Mutating an antibody Fv against an Imm33 domain protein

The target is an immunity protein Imm33 domain-containing protein from uncultured Capnocytophaga sp.

Target sequence: MTNSICEAFHSAYVPIEENAPVICIGSLSEAPIYGSKITDWDENGEEFSIWYLTFGEEVAEETPEEVLTVTELLQQRPILSDFLHLEADFCFIIEADGSYDVFKDS

Starting heavy chain (HC) and light chain (LC), each numbered sequentially: VH: QVKLVQSGAEVKKPGASVKVSCKASGYNSSSLHAAWVRQAPGQGLEWIGEIFPFLGITNYAQKFQGRATMTADTSTSTVYMELSSLRSEDTAVYYCARRQFETGSLDVWGQGTTVTVSS VL: DIQMTQSPSSLSASVGDRVTITCQASQDIGKSLNWYQQKPGKAPKLLIYYTSTLSSGVPSRFSGSGSGTDYTFTISSLQPEDIATYYCQQAYKRPWTFGGGTKVEIK

A model of the two together, with the target as the first chain:
Amino acid sequence: MTNSICEAFHSAYVPIEENAPVICIGSLSEAPIYGSKITDWDENGEEFSIWYLTFGEEVAEETPEEVLTVTELLQQRPILSDFLHLEADFCFIIEADGSYDVFKDS
Amino acid sequence: QVKLVQSGAEVKKPGASVKVSCKASGYNSSSLHAAWVRQAPGQGLEWIGEIFPFLGITNYAQKFQGRATMTADTSTSTVYMELSSLRSEDTAVYYCARRQFETGSLDVWGQGTTVTVSS
Amino acid sequence: DIQMTQSPSSLSASVGDRVTITCQASQDIGKSLNWYQQKPGKAPKLLIYYTSTLSSGVPSRFSGSGSGTDYTFTISSLQPEDIATYYCQQAYKRPWTFGGGTKVEIK
């Protein structure tokens, strides 16, 4: 399976579970949306990736990190469904007008 | 505004266990992401480990592997650290702190819990 | 484990002086370095994260810089309330490790 974002930016298509956790900072209604797929390792040394999303340009530094499921997130911001299938180390920016950019952070 | 409140001081004998609690007020899901750091009298800071309850992740420093156990009760916004097989060198102040996932920073700290291990 | 070598272990300075503390990591830590202030009998307080970003409410006289293995924390004009022990902490590779601390006193 593929989608236009993954094809356009040369990412493999990565399936994502409905209940997968996503870390969110800021109010889900704000723009721009900054997304980064971060790689980390668990206690057993096994690699995992998680989306880290920031909503709005001026999020206070002490704003808590919230965790939502993919389903909860997409109910609020359905545009994100086009981007969450990017592979690890990809980042994106979605502007208020719907314009976007995608890049890989190495 | 998140505040971390820890359980009171403990005095233990060698070989016993201690369980320290850390309750978040001003609750949200991220306020249970915590690290535990200890400080022996007159010494620096030592990282024990971290727990991310909503991500299902715990990590322990090798030195504490097998002796430290971190758990969370999300219904009460409380995280716990239990240290078993206590020795005199475990005498320290034990801090919980909110652990930011992205930066690894510890941006909110509990008041500390003094644990004294004496024969 | 990444060793954090913090210098000096203590210093004494006058009010208004510029104070500089250094941390050297045993390997490149990619600017993943935080600074904490601990006053006697109190929990540590985050001052700076990611080398140079001030935590909210931290006075502008505090600053940080560095890259690779070498990092610097500066108080541009020491104030009486800055009496504390300061710690660096790397957040690059587990286990997270702290520098040995720098005790800052007023002359």

All structures and outcomes here are computed rather than measured, with each effect drawn from a comparison of predicted interfaces.

HC S29, in CDR-H1, hydrogen bonds to target E66. Is S to Y at position 29 a neutral change for predicted binding? Yes, and the starting design remains the baseline. The tyrosine only grazes E66, which suggests that this particular hydrogen bond is dispensable.

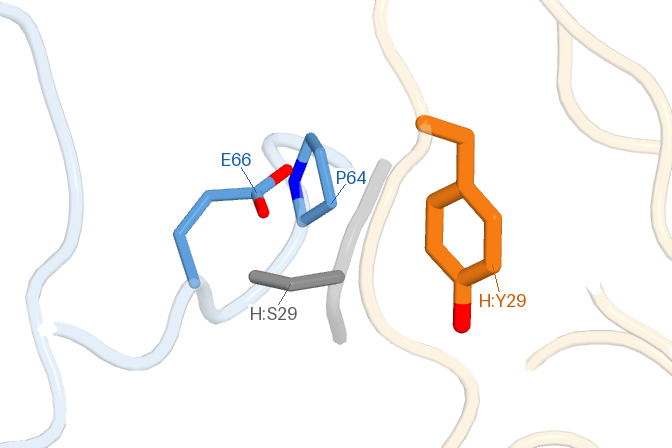
HC S to Y at position 29 near target P64 and E66, with the old side chain gray, the new one orange and target residues blue. Dashes in these pictures mark polar contacts in a single prediction; the text counts only contacts that most of the models share.

LC L54 and S55 lightly touch target E61, while LC R94 forms a salt bridge with target D40. Is the LC mutant with L to F at position 54, S to G at position 55 and R to H at position 94 predicted to bind more strongly or more weakly than the baseline? More weakly, and it has no reliable pose. Histidine is mostly uncharged and may not sustain the salt bridge, but any of the three mutations could be responsible.

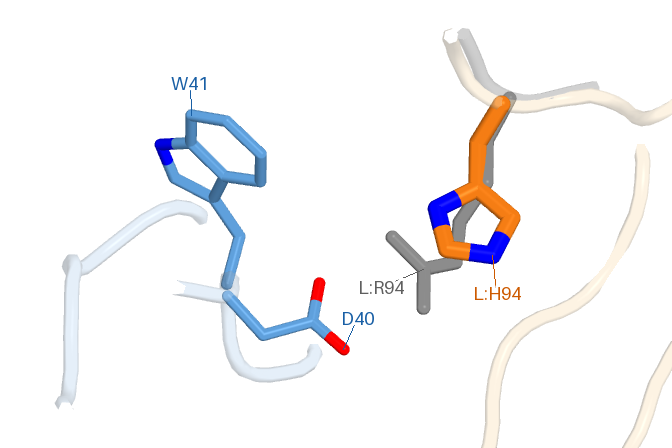
LC R to H at position 94, with target D40 and W41.

Does LC L to H at position 54, a CDR-L2 site that skims target E61, bring stronger predicted binding? No, it roughly matches the baseline and is not kept. The histidine's contact with E61 is just as faint, so this side chain probably contributes little.

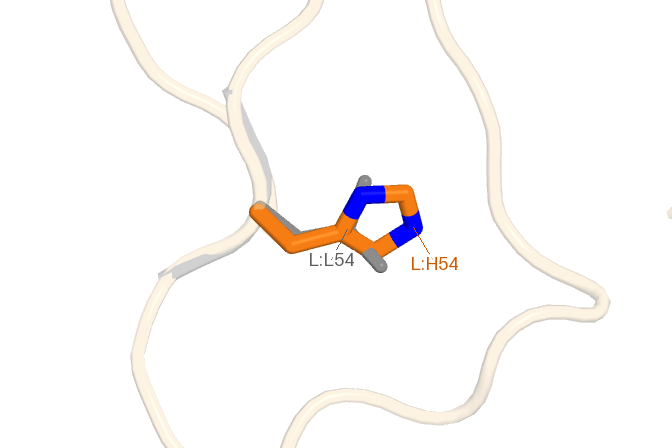
LC L to H at position 54, with no target residue close enough to draw.

HC N28 rests against target P64, HC H33 grazes target V67, and LC L54 grazes target E61. Is the version with HC N to H at position 28, HC H to W at position 33 and LC L to N at position 54 a better binder in the model? No, it is predicted to be poorer, and its placement is uncertain. The bulky tryptophan may crowd the interface, though its effect cannot be separated from the others.

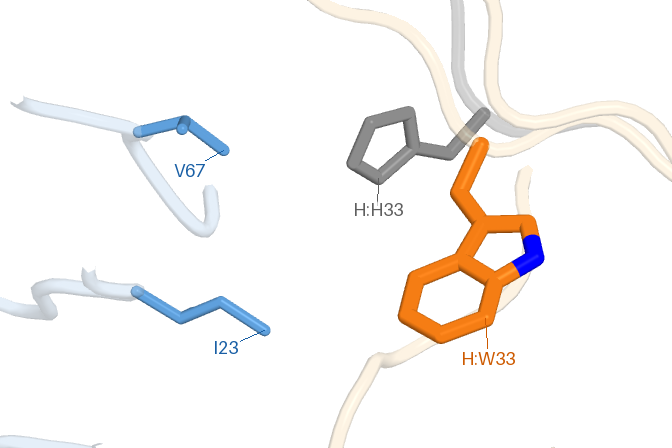
HC H to W at position 33, overlaid on the baseline pose with target I23 and V67.

HC Q100, in CDR-H3, just reaches target T63 and E65. Is Q to V at position 100 neutral for predicted binding? No, it is highly detrimental, and no dependable pose emerges. A short, branched, nonpolar side chain probably suits this polar, acidic loop poorly.

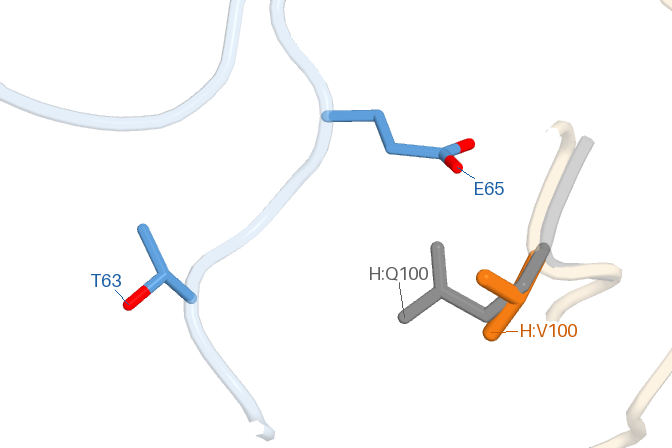
HC Q to V at position 100, overlaid on the baseline pose with target T63 and E65.

LC Y49, a framework residue, makes slight contact with target E61. Is the mutant with Y to G at position 49 expected to be a stronger or weaker binder? Weaker, and the model cannot place it with confidence. So faint a contact hardly explains the loss, but the ring may support the neighboring binding loops in a way glycine cannot.

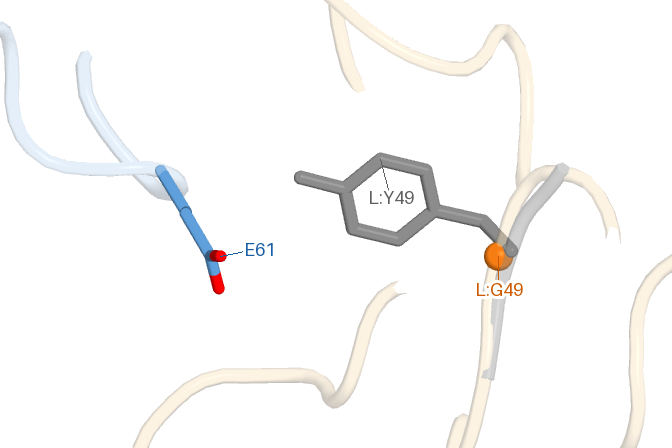
LC Y to G at position 49, overlaid on the baseline pose with target E61.

Does HC Q to R at position 100, replacing the glutamine that skims target T63 and E65, strengthen predicted binding? Yes, and this mutant becomes the baseline. The arginine hydrogen bonds to the T63 backbone, lies against E65 and forms a salt bridge with it. Length and positive charge seem to suit this loop, consistent with the poor showing of valine, which has neither.

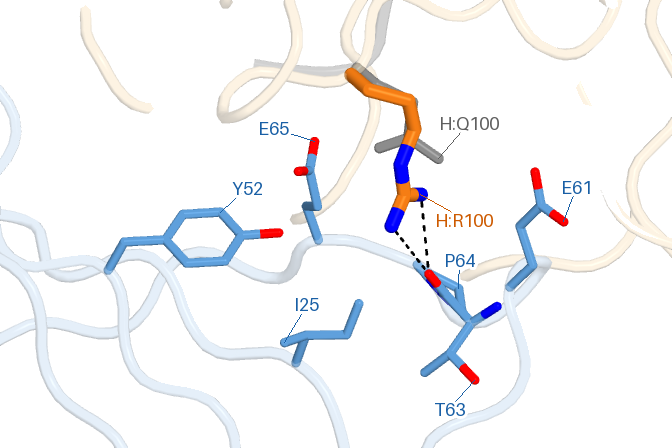
HC Q to R at position 100, with target residues including T63, P64 and E65.

HC F54, in CDR-H2, sits against target V67. Is the version with F to L at position 54 predicted to be a better binder than the baseline? Yes, and the mutation is carried forward. Leucine keeps the V67 contact, while HC S31 gains a hydrogen bond to the backbone of target E65 and HC H33 gains one to E65 as well. The smaller hydrophobic side chain may let CDR-H1 settle closer.

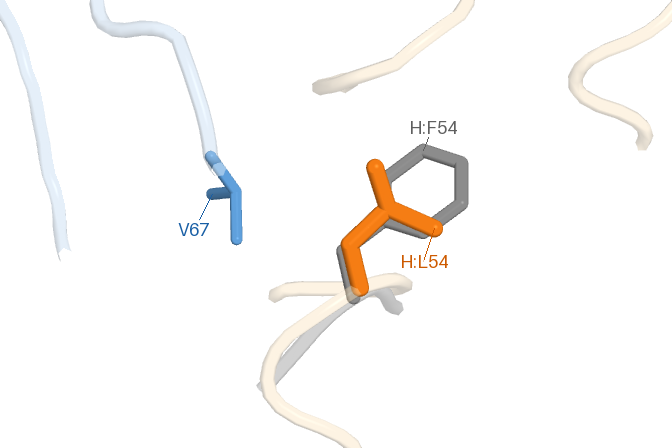
HC F to L at position 54, with target V67.

HC N28 now only brushes target E66, LC S32 has no consistent target contact, and LC L54 grazes target E61. Are HC N to T at position 28, LC S to H at position 32 and LC L to Y at position 54 together neutral for predicted binding? No, they are beneficial, and all three join the baseline. HC T28 lightly touches target P64 and E66, neither new LC residue holds a steady contact, and LC S56 stops packing against E61. These contacts do not explain the gain, and no single mutation can take the credit.

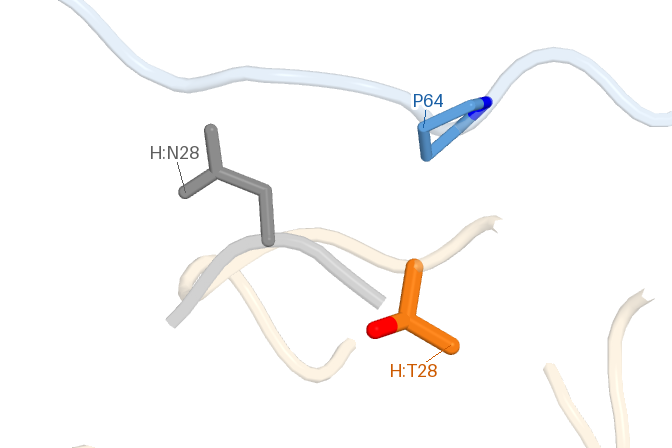
HC N to T at position 28, with target P64.

HC T103, in CDR-H3, makes no lasting contact with the target. Is the mutant with T to R at position 103 a stronger or weaker binder? It is predicted to be far weaker. The arginine finds no partner either, and HC S29 and H33 lose their hold on target E65. The larger side chain may disturb the loops indirectly, so an acidic target does not welcome positive charge everywhere.

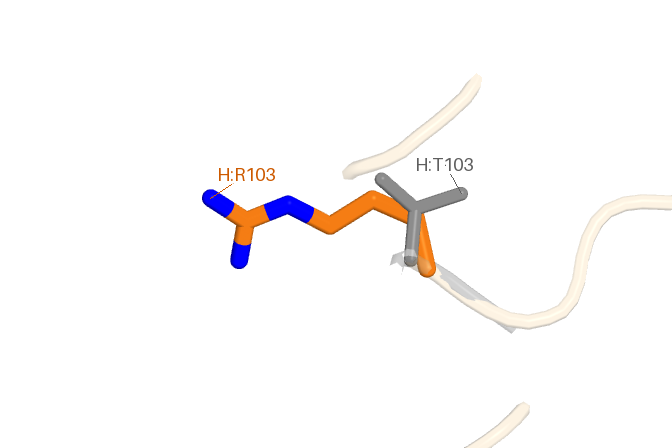
HC T to R at position 103, with no target residue close enough to draw.

HC T58, in CDR-H2, is in marginal contact with target E43. Does T to A at position 58 bring stronger modelled binding? No, it is about level with the baseline, which stays unchanged. Alanine also grazes E43, suggesting that the threonine hydroxyl adds little.

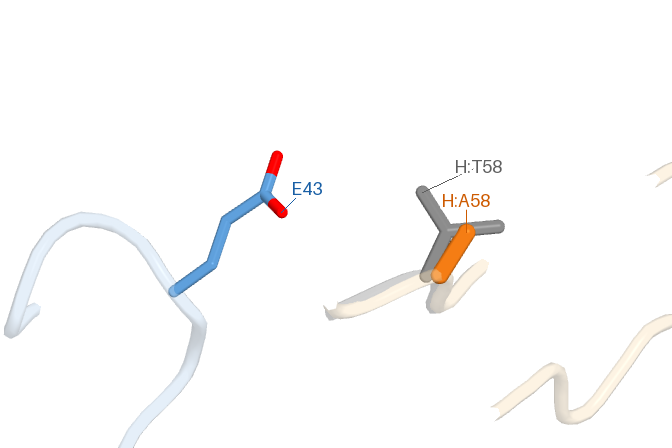
HC T to A at position 58, with target E43.

Its neighbor HC I57 leans on target F48. Is the version with I to V at position 57 expected to be the better binder? No, the prediction is poorer. Valine still meets F48, but with one carbon fewer it probably covers the aromatic ring less fully.

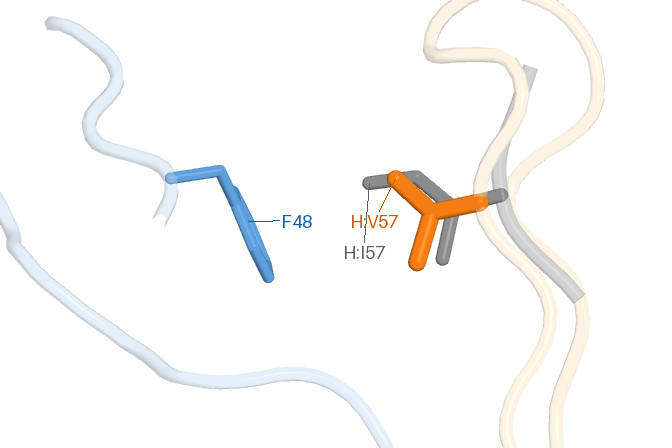
HC I to V at position 57, with target F48.

HC H33 lies against target E65 and hydrogen bonds to it. Is H to Y at position 33 neutral as far as computed binding goes? No, it is detrimental. Tyrosine holds no steady target contact, HC S29 loses its bond to the E65 backbone, and HC I57 leaves target F48. New contacts from HC F52 to target V67 and from the HC E102 backbone to E65 do not compensate. The larger ring likely cannot reproduce histidine's bonding geometry.

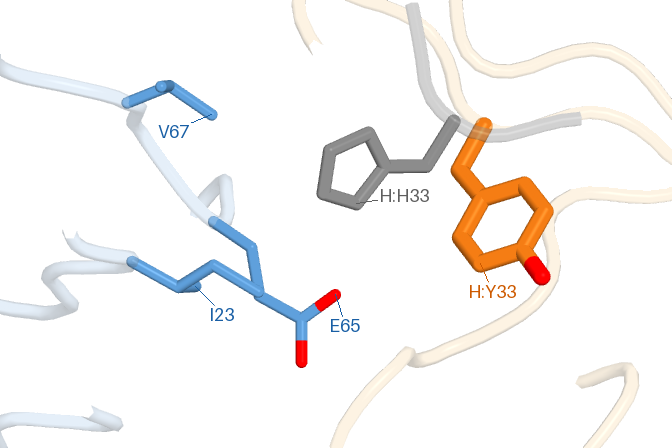
HC H to Y at position 33, with target I23, E65 and V67.

While HC H33 holds target E65, HC E102 rests on target Y52 and HC D107 grazes target E61. Is the HC mutant with H to Y at position 33, E to D at position 102 and D to R at position 107 stronger or weaker in predicted binding? Far weaker, and the pose shifts. HC Y33 again lacks a partner, and HC D102 keeps Y52 but brings its negative charge close to E65. HC R107 forms a salt bridge with E61 and HC R99 with target D40, among other gains, yet HC S29 and S31 lose their bonds to the E65 backbone. Disruption around E65 plausibly outweighs the new bridges, although only the tyrosine has been tested alone.

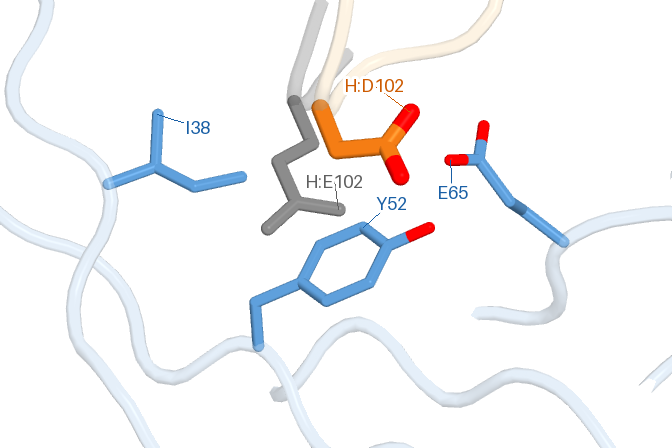
HC E to D at position 102, with target I38, Y52 and E65.

Does HC L to I at position 54, where leucine nestles against target V67, bring stronger binding? No, predicted binding weakens. Isoleucine still contacts V67, and HC R98 and R100 gain hydrogen bonds to the backbone of target E61, but HC N59 loses its bond to the backbone of target E43. All three residues tried here reach V67, so leucine's advantage probably lies in its shape and how that seats the antibody.

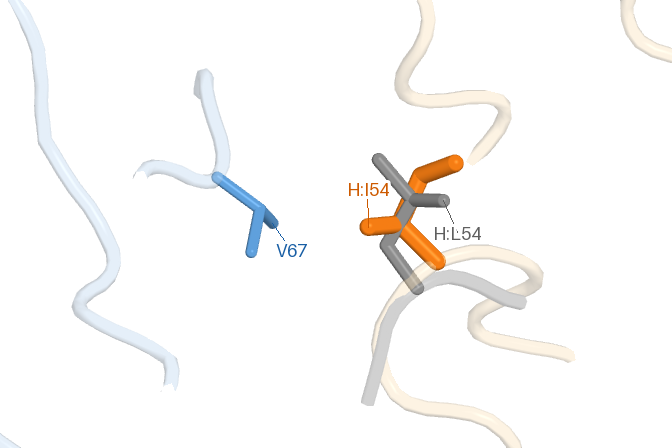
HC L to I at position 54, with target V67.

HC F101, in CDR-H3, is tucked against target I23, D40, I50 and Y52, and its backbone hydrogen bonds to target E65. Is the version with F to L at position 101 a better binder than the baseline? No, it is predicted to be far poorer, with no trustworthy pose. Leucine is also hydrophobic, but it probably cannot span this patch as the broad, flat ring does.

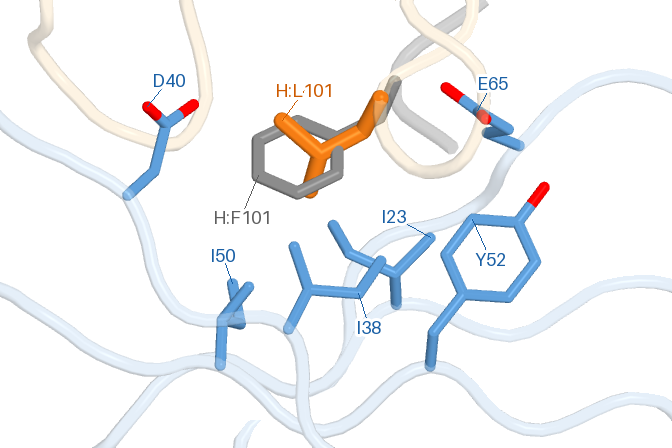
HC F to L at position 101, with target I23, I38, D40, I50, Y52 and E65.

The best design overall carries HC N to T at position 28, F to L at position 54 and Q to R at position 100, plus LC S to H at position 32 and L to Y at position 54. Its interface is confidently modelled, and it is predicted to bind far better than the starting design.

Final sequence: VH: QVKLVQSGAEVKKPGASVKVSCKASGYTSSSLHAAWVRQAPGQGLEWIGEIFPLLGITNYAQKFQGRATMTADTSTSTVYMELSSLRSEDTAVYYCARRRFETGSLDVWGQGTTVTVSS VL: DIQMTQSPSSLSASVGDRVTITCQASQDIGKHLNWYQQKPGKAPKLLIYYTSTYSSGVPSRFSGSGSGTDYTFTISSLQPEDIATYYCQQAYKRPWTFGGGTKVEIK

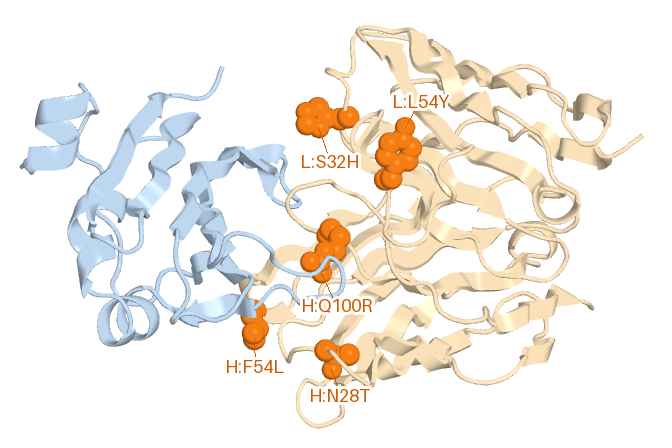
The final complex, with the target pale blue, the binder pale orange and the side chains that differ from the start as orange spheres.

What does this target want from a binder? On its strands, the predictions favor closely fitted hydrophobic side chains: an aromatic ring at HC 101 over target I23, I50 and Y52, leucine at HC 54 against target V67, and isoleucine at HC 57 against target F48. HC L55, never mutated, also covers target P21, I23, I50 and V67.

Along the target's acidic loop from E61 to E65, they favor hydrogen bond donors and well-placed positive charge, especially arginine at HC 100 and histidine at HC 33, supported by HC S29, S31 and R98. The arginine at 100 retains its T63 backbone bond and E65 packing in the final model, though the salt bridge no longer appears. HC Y27 lies along the same loop, and LC S55 and S56 bond to E61. Elsewhere, HC N59 bonds to target E43 and LC R94 pairs with target D40.

The predictions disfavor valine at HC 100, tyrosine at HC 33, arginine at HC 103 and glycine at LC 49. They also warn against assuming that a conservative hydrophobic swap is harmless, or that new salt bridges will repay the loss of the hydrogen bonds around target E65.